Substitutions in a nanobody designed against ferrous iron transport protein A

Target, bacterial ferrous iron transport protein A: MSGFVRHRPHRDEEGETNLAALAPGVAARVLHLYGGRELVTRLAALGFTPGTEVRVEQNFGRGPLIVNLRGTRLALGRRESGRVHVLPLE

Starting nanobody, numbered sequentially along the chain: QVQLQESGGGLVQPGGSLRLSCIASGRTFSILAVGWFRQVPGKERTFVSGIFWDDGRTYYVNSVKGRFTISRDRAKNTVYLQMNSLKPEDTAVYYCAATLYGDYGRYWGQGTQVTVSS

This is the structural model for those sequences.
């Protein structure tokens, strides 16, 4: 079975979502971070700040995501990716 | 710091229309985006529609596409949600929410009730 079961929802449903829900190739803009103070601070320090553009390069539906944040490739855990709320740009 | 105030809710029959307004006020702030959310009792708030402040790009969940239109008036710091062809399932408290540059959280209004009933 494929690990990317969200191949349909992102194309058919526009709106605010989280980074973990985006298909590979989708660019988005960070709106806000959800979570406790320590997690939010760490994500912000990595560069996930309001207005920043991010692209999902790899998302198999399980395990970490690979994202491109302003030209830098990062591996981001699925739990953390779910705390980065975004609006898709494409 | 920003304060948001919704207005325009009310009771309407199925097929009717309402226009919600959300006015942002406060000290100097830079809006990134404004969204409308709705909440029925016992459930969490869900996204309805959103708009980027700078370029006006709009977003809608599928259940409201073609029926709802979001817009903004930058001069008045106001966002509107025109809701047409209303259905009983649109009944909810509607909240506007703003995200700002330089702030990691989100600001919420107090909500306005929309009731669609015969």
């Amino acid at each position: 079975m494929s690990g990317f079961v969200r191949h349909r929802p992102h194309r058919d449903e526009e709106g605010e979502t989280n980074l973990a829900a985006l298909a590979p190739g989708v660019a988005a803009r960070v709106l806000h971070l959800y979570g406790g103070r320590e997690l939010v601070t760490r994500l912000a320090a990595l560069g996930f700040t309001p207005g920043t553009e991010v692209r999902v390069e790899q998302n198999f539906g399980r395990g970490p995501l690979i994202v491109n944040l302003r030209g830098t490739r990062l591996a981001l855990g699925r739990r953390e990716s779910g705390r980065v709320h975004v609006l898709p740009l494409e | 710091q920003v304060q948001l105030q919704e207005s325009g809710g009310g009771l309407v029959q199925p097929g009717g229309s309402l226009r919600l307004s959300c006015i942002a006020s406060g000290r100097t702030f830079s809006i990134l985006a404004v969204g409308w959310f709705r909440q029925v009792p016992g459930k969490e708030r869900t996204f309805v529609s959103g708009i980027f402040w700078d370029d006006g790009r709009t977003y809608y969940v599928n259940s409201v596409k073609g029926r709802f239109t979001i817009s903004r008036d930058r001069a008045k710091n106001t966002v509107y949600l025109q809701m047409n062809s209303l259905k009983p399932e649109d009944t909810a408290v509607y909240y506007c929410a703003a995200t700002l540059y330089g702030d990691y959280g989100r600001y919420w209004g107090q909500g306005t009730q929309v009731t669609v009933s015969s």

Every structure and change in binding described here was predicted by computation rather than measured.

(1) L32V shortened a binder leucine in CDR1 that lay against target L31, P50 and G51. The calculation strongly disfavored this candidate relative to the starting design, which remained the template. No reliable binding pose emerged, possibly because valine could not cover the same patch with its neighbors unchanged.

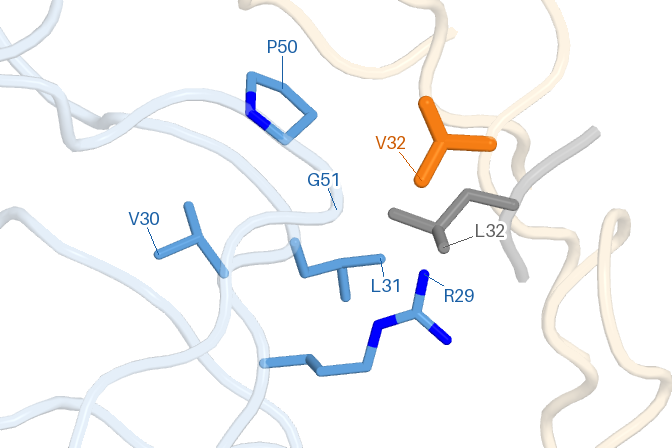
L32V beside target L31, P50 and G51, with the old side chain gray, the new one orange and target residues blue. Dashes in these pictures mark polar contacts in a single prediction; the text goes by what most predictions agree on, which may be fewer bonds.

(2) F52L removed a CDR2 aromatic ring that contacted target R29, L31 and L87. It came out far behind in the prediction, with no dependable placement of the binder. A broad, flat ring probably spans the two leucines and the arginine side chain better than leucine can.

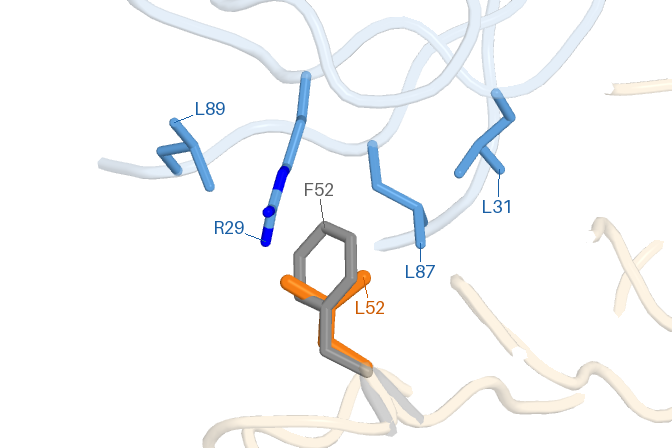
F52L overlaid on the template's pose, near target R29, L31 and L87.

(3) R106I replaced a CDR3 arginine that formed a salt bridge with target E16 and both touched and hydrogen-bonded to target H32. The candidate was heavily disfavored, and its pose was uncertain. Isoleucine offers neither a charge nor a side-chain hydrogen bond, which likely accounts for the loss.

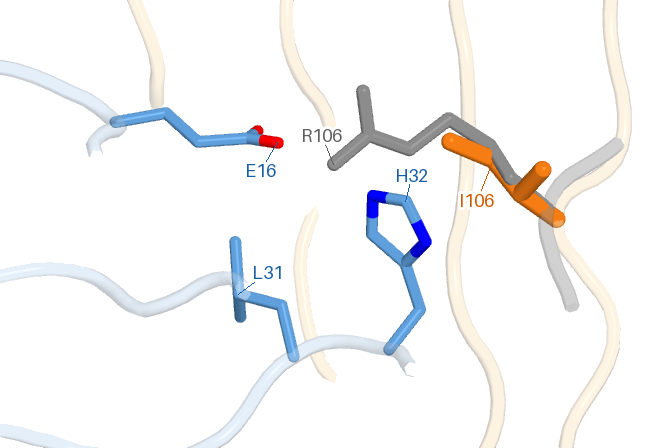
R106I overlaid on the template's pose, near target E16 and H32.

(4) A33V enlarged a CDR1 alanine that only grazed target L31. The prediction put it far behind and gave no convincing complex. So slight a contact explains little, although a branched side chain may have crowded this position.

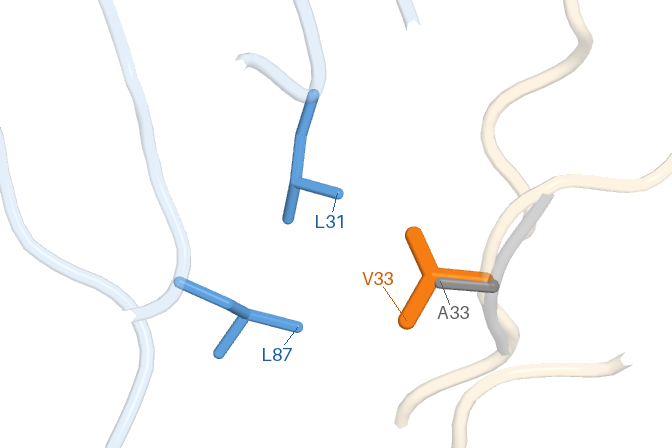
A33V in the template's pose, with target L31 and L87.

(5) G105Y put a large ring on a CDR3 glycine in marginal contact with target H32. It was strongly disfavored by the calculation. The binder could not be placed reliably, perhaps because tyrosine was too bulky for this part of the loop.

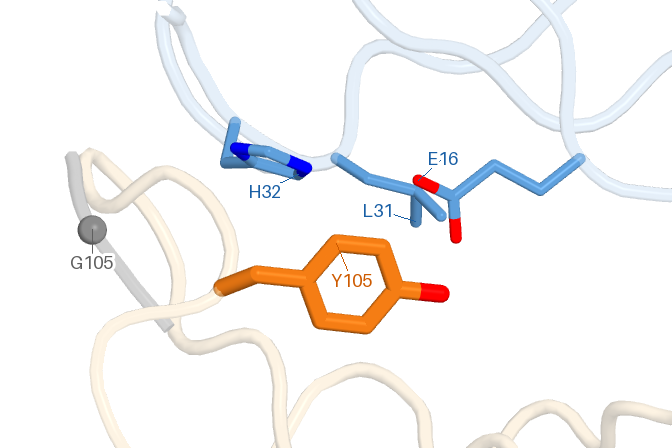
G105Y in the template's pose, with target E16, L31 and H32.

(6) G105E introduced an acidic side chain at the same position beside target H32. This candidate came out ahead and became the template. E105 itself still only brushed H32, but binder Y101 gained contact with target G51, binder G102 formed a backbone hydrogen bond with target P50, and binder Y104 hydrogen-bonded to target T49. The salt bridge from binder D54 to target R29 was lost. The benefit therefore seemed indirect, arising from a resettled CDR3.

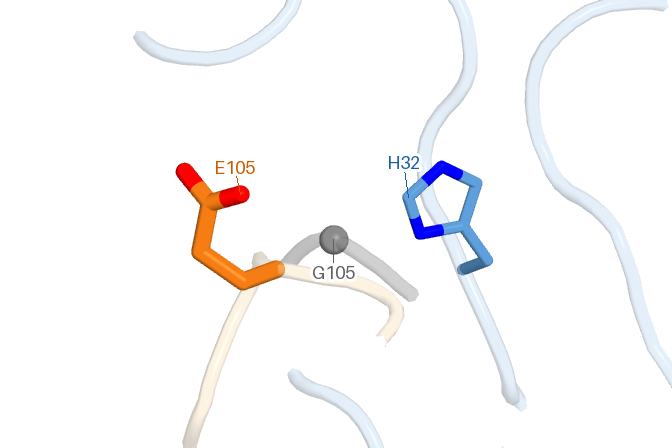
G105E beside target H32.

(7) Y59I replaced a CDR2 tyrosine that rested on target G15, L87 and P88 and hydrogen-bonded to the P88 backbone. The calculation disfavored it by a wide margin, leaving no trustworthy pose. Isoleucine is hydrophobic but lacks the ring and hydroxyl that probably secured this edge of the interface.

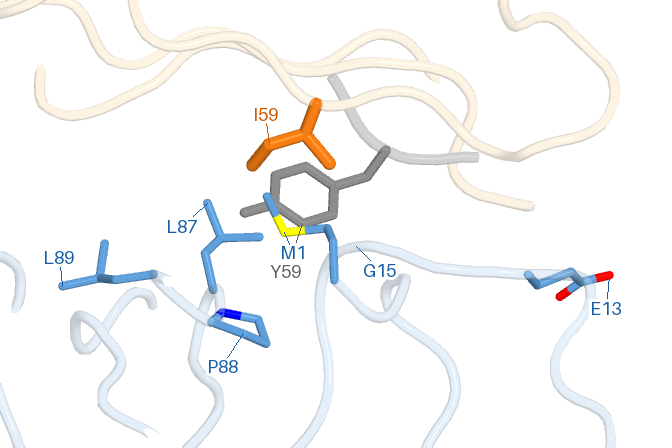
Y59I near target G15, L87 and P88.

(8) A33W+R57W+D103Y+Y104M altered all three CDRs. Binder A33 had grazed target L31 and L87, R57 had held target L89, and D103 had skimmed target P50. Binder Y104 had covered target L33, A44, T49 and P50, with hydrogen bonds to H32 and T49. The combination fell far behind in the prediction and lacked a reliable pose. Three new aromatic rings may have caused crowding, but no single substitution could be blamed.

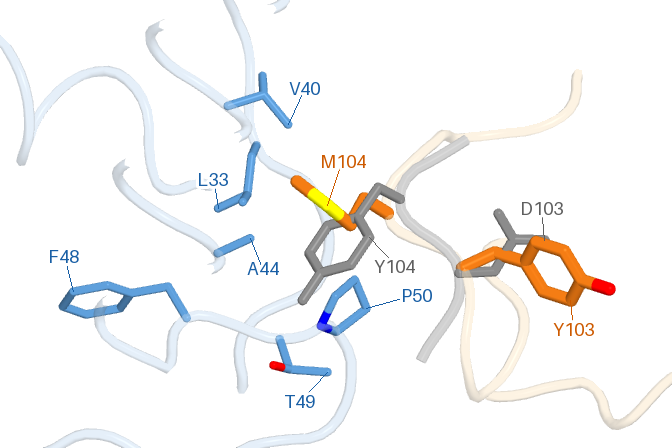
Y104M+D103Y overlaid on the template's pose, near target L33, A44, T49 and P50.

(9) T58N changed a CDR2 residue with no persistent target contact. It was strongly disfavored, and the complex became uncertain. Direct contacts did not explain this; threonine may help position its binder neighbors R57 and Y59.

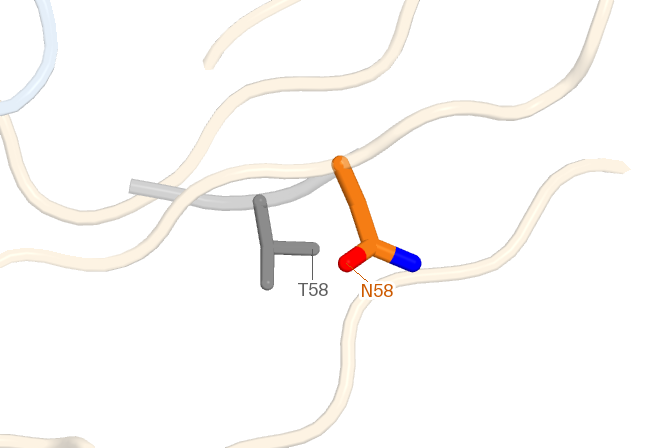
T58N, with no target residue close enough to be drawn.

(10) Y104L substituted a smaller, aliphatic side chain for the CDR3 tyrosine lying across target L33, A44, T49 and P50. The calculation favored it, and it was carried forward. L104 kept the A44 contact and the backbone hydrogen bond to target H32 but gave up the rest, including the hydrogen bond to T49. Binder T99 newly reached target P50. Leucine may have suited the hydrophobic spot at A44 while letting the loop settle differently.

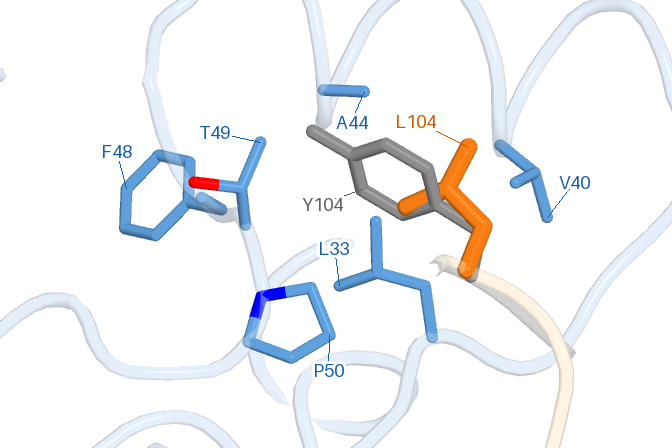
Y104L among target L33, V40, A44, T49 and P50.

(11) A33G+R57Y+Y59S+T99R changed binder A33, lightly touching target L31 and L87; R57 and Y59, hydrogen-bonded to the target backbone at L89 and P88; and T99, against target L31 and P50. The candidate came out far behind, without a credible pose. Loss of the CDR2 side chains that held the target backbone was a plausible cause, though the effects were not separable.

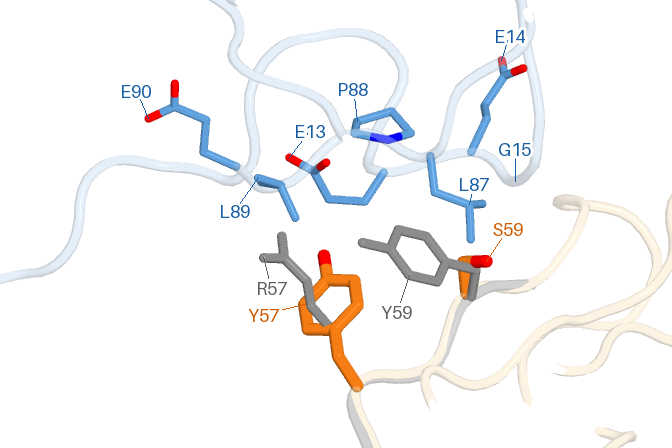
R57Y+Y59S in the template's pose, with target L87, P88 and L89.

(12) L32F+V34M+D55T+E105R enlarged the binder residue on target L31, P50 and G51, changed two positions without lasting contacts, and reversed the charge near target H32. The set was heavily disfavored and yielded no dependable complex. Crowding at position 32 or disturbance of CDR3 could each have contributed.

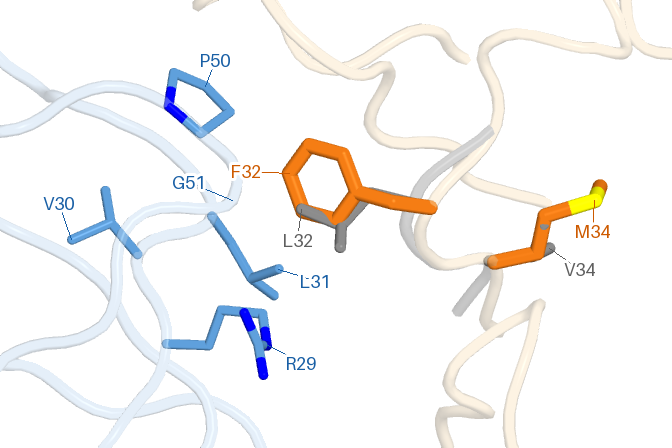
L32F+V34M in the template's pose, with target L31, P50 and G51.

(13) T99D placed a carboxylate where a CDR3 threonine met target L31 and P50. The prediction left it far behind, with the binder's placement unresolved. A charge beside nonpolar residues can be costly, and this template may have offered nothing to offset it.

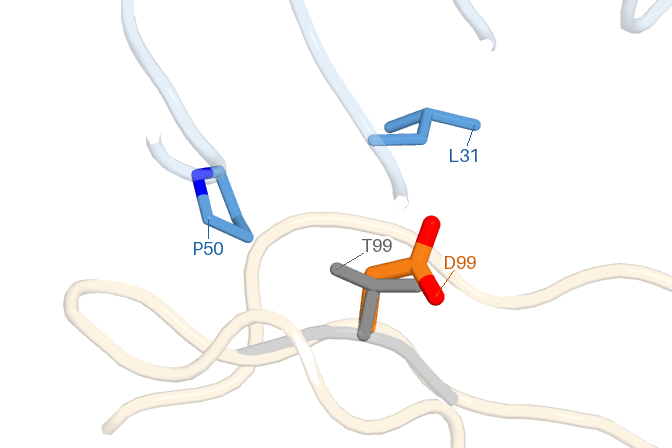
T99D overlaid on the template's pose, near target L31 and P50.

(14) L32V+A33S+T99D+L100Y changed adjacent pairs in CDR1 and CDR3. Binder L32 and T99 had both contacted target L31 and P50, and L32 also G51; binder A33 had grazed target L31 and L87, and L100 target P50. The calculation strongly favored this candidate, which became the template. V32 retained P50 and G51, D99 lay against L31, and S33 and Y100 only brushed L31 and P50, respectively. Binder F47 gained target L87 and binder D54 recovered its salt bridge with target R29, while binder G102 lost its hydrogen bond to P50. Since L32V and T99D had each been strongly disfavored alone in earlier templates, the loops probably adjusted together, and no one substitution could take the credit.

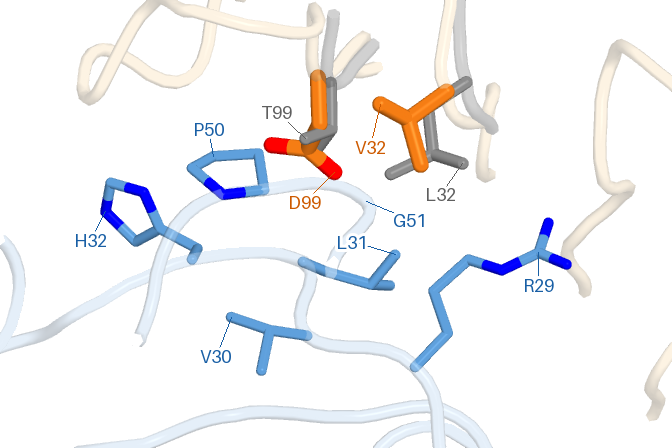
L32V+T99D near target R29, L31, P50 and G51.

(15) R57P replaced the CDR2 arginine that lay along target L89 and hydrogen-bonded to its backbone. It came out far behind, and no reliable pose was found. Proline cannot donate a hydrogen bond, and its rigid ring may also have distorted the loop.

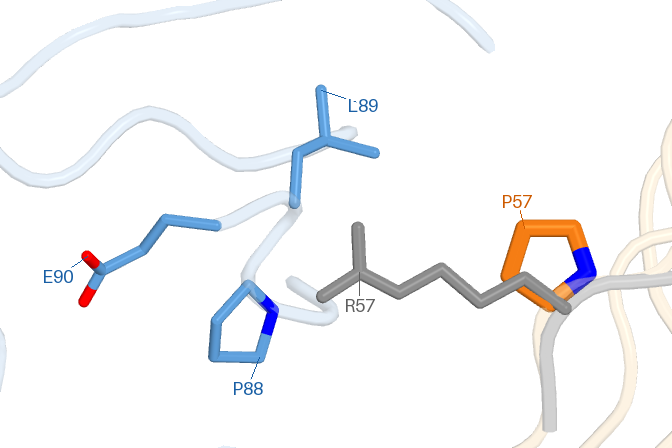
R57P overlaid on the template's pose, near target P88, L89 and E90.

(16) G102Y added a ring to a CDR3 glycine that skimmed target P50. The substitution was strongly disfavored and was not kept. The tyrosine made no consistent target contact, suggesting that glycine's small size or flexibility mattered to the loop's shape.

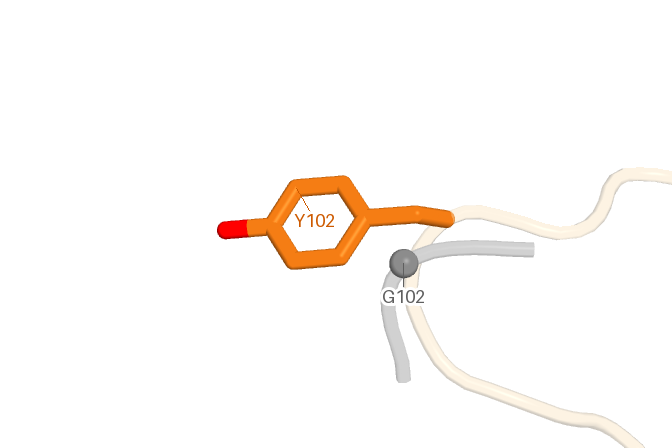
G102Y, with no target residue near enough to be shown.

The best design was candidate 14, carrying L32V+A33S+T99D+L100Y+Y104L+G105E. It came out far ahead of the starting nanobody, with a confidently predicted interface.

Final sequence: QVQLQESGGGLVQPGGSLRLSCIASGRTFSIVSVGWFRQVPGKERTFVSGIFWDDGRTYYVNSVKGRFTISRDRAKNTVYLQMNSLKPEDTAVYYCAADYYGDLERYWGQGTQVTVSS

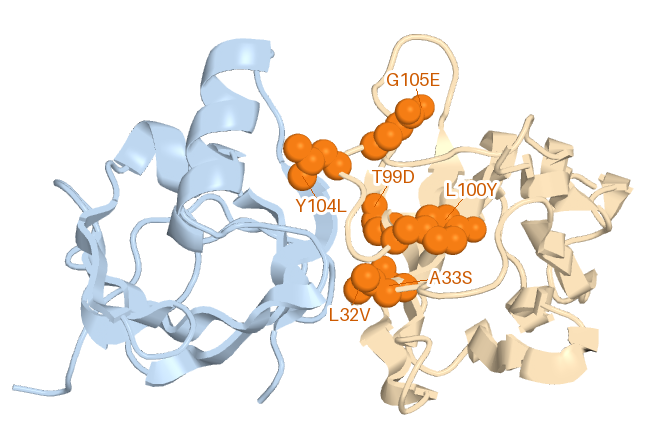
The final complex, with the target pale blue, the binder pale orange and side chains that differ from the start as orange spheres.

The predictions favored a binder that covers the target's nonpolar surface around L31 and L87 and adds polar contacts at its edges. In CDR2, this meant aromatic F52 and Y59 on target L87, with Y59 and R57 hydrogen-bonding to the target backbone at P88 and L89. In CDR3, it meant a positive R106 facing target E16 and H32. The final model also paired binder D54 with target R29 and binder K65 with target E14, and set binder F47 on target G15, E16 and L87 and binder Y101 on target G51, although these binder positions were never varied.

Elsewhere in the binder, the calculation preferred leucine to tyrosine at 104, against target A44, and glutamate to glycine or tyrosine at 105. V32, S33, D99 and Y100 were favored as a set and are best kept together. The predictions argued against aliphatic replacements at 52, 59 or 106, proline at 57, valine at 33, asparagine at 58 and tyrosine at 102. Residues that scarcely reached the target could not be assumed free to change, probably because they shape the loops that do.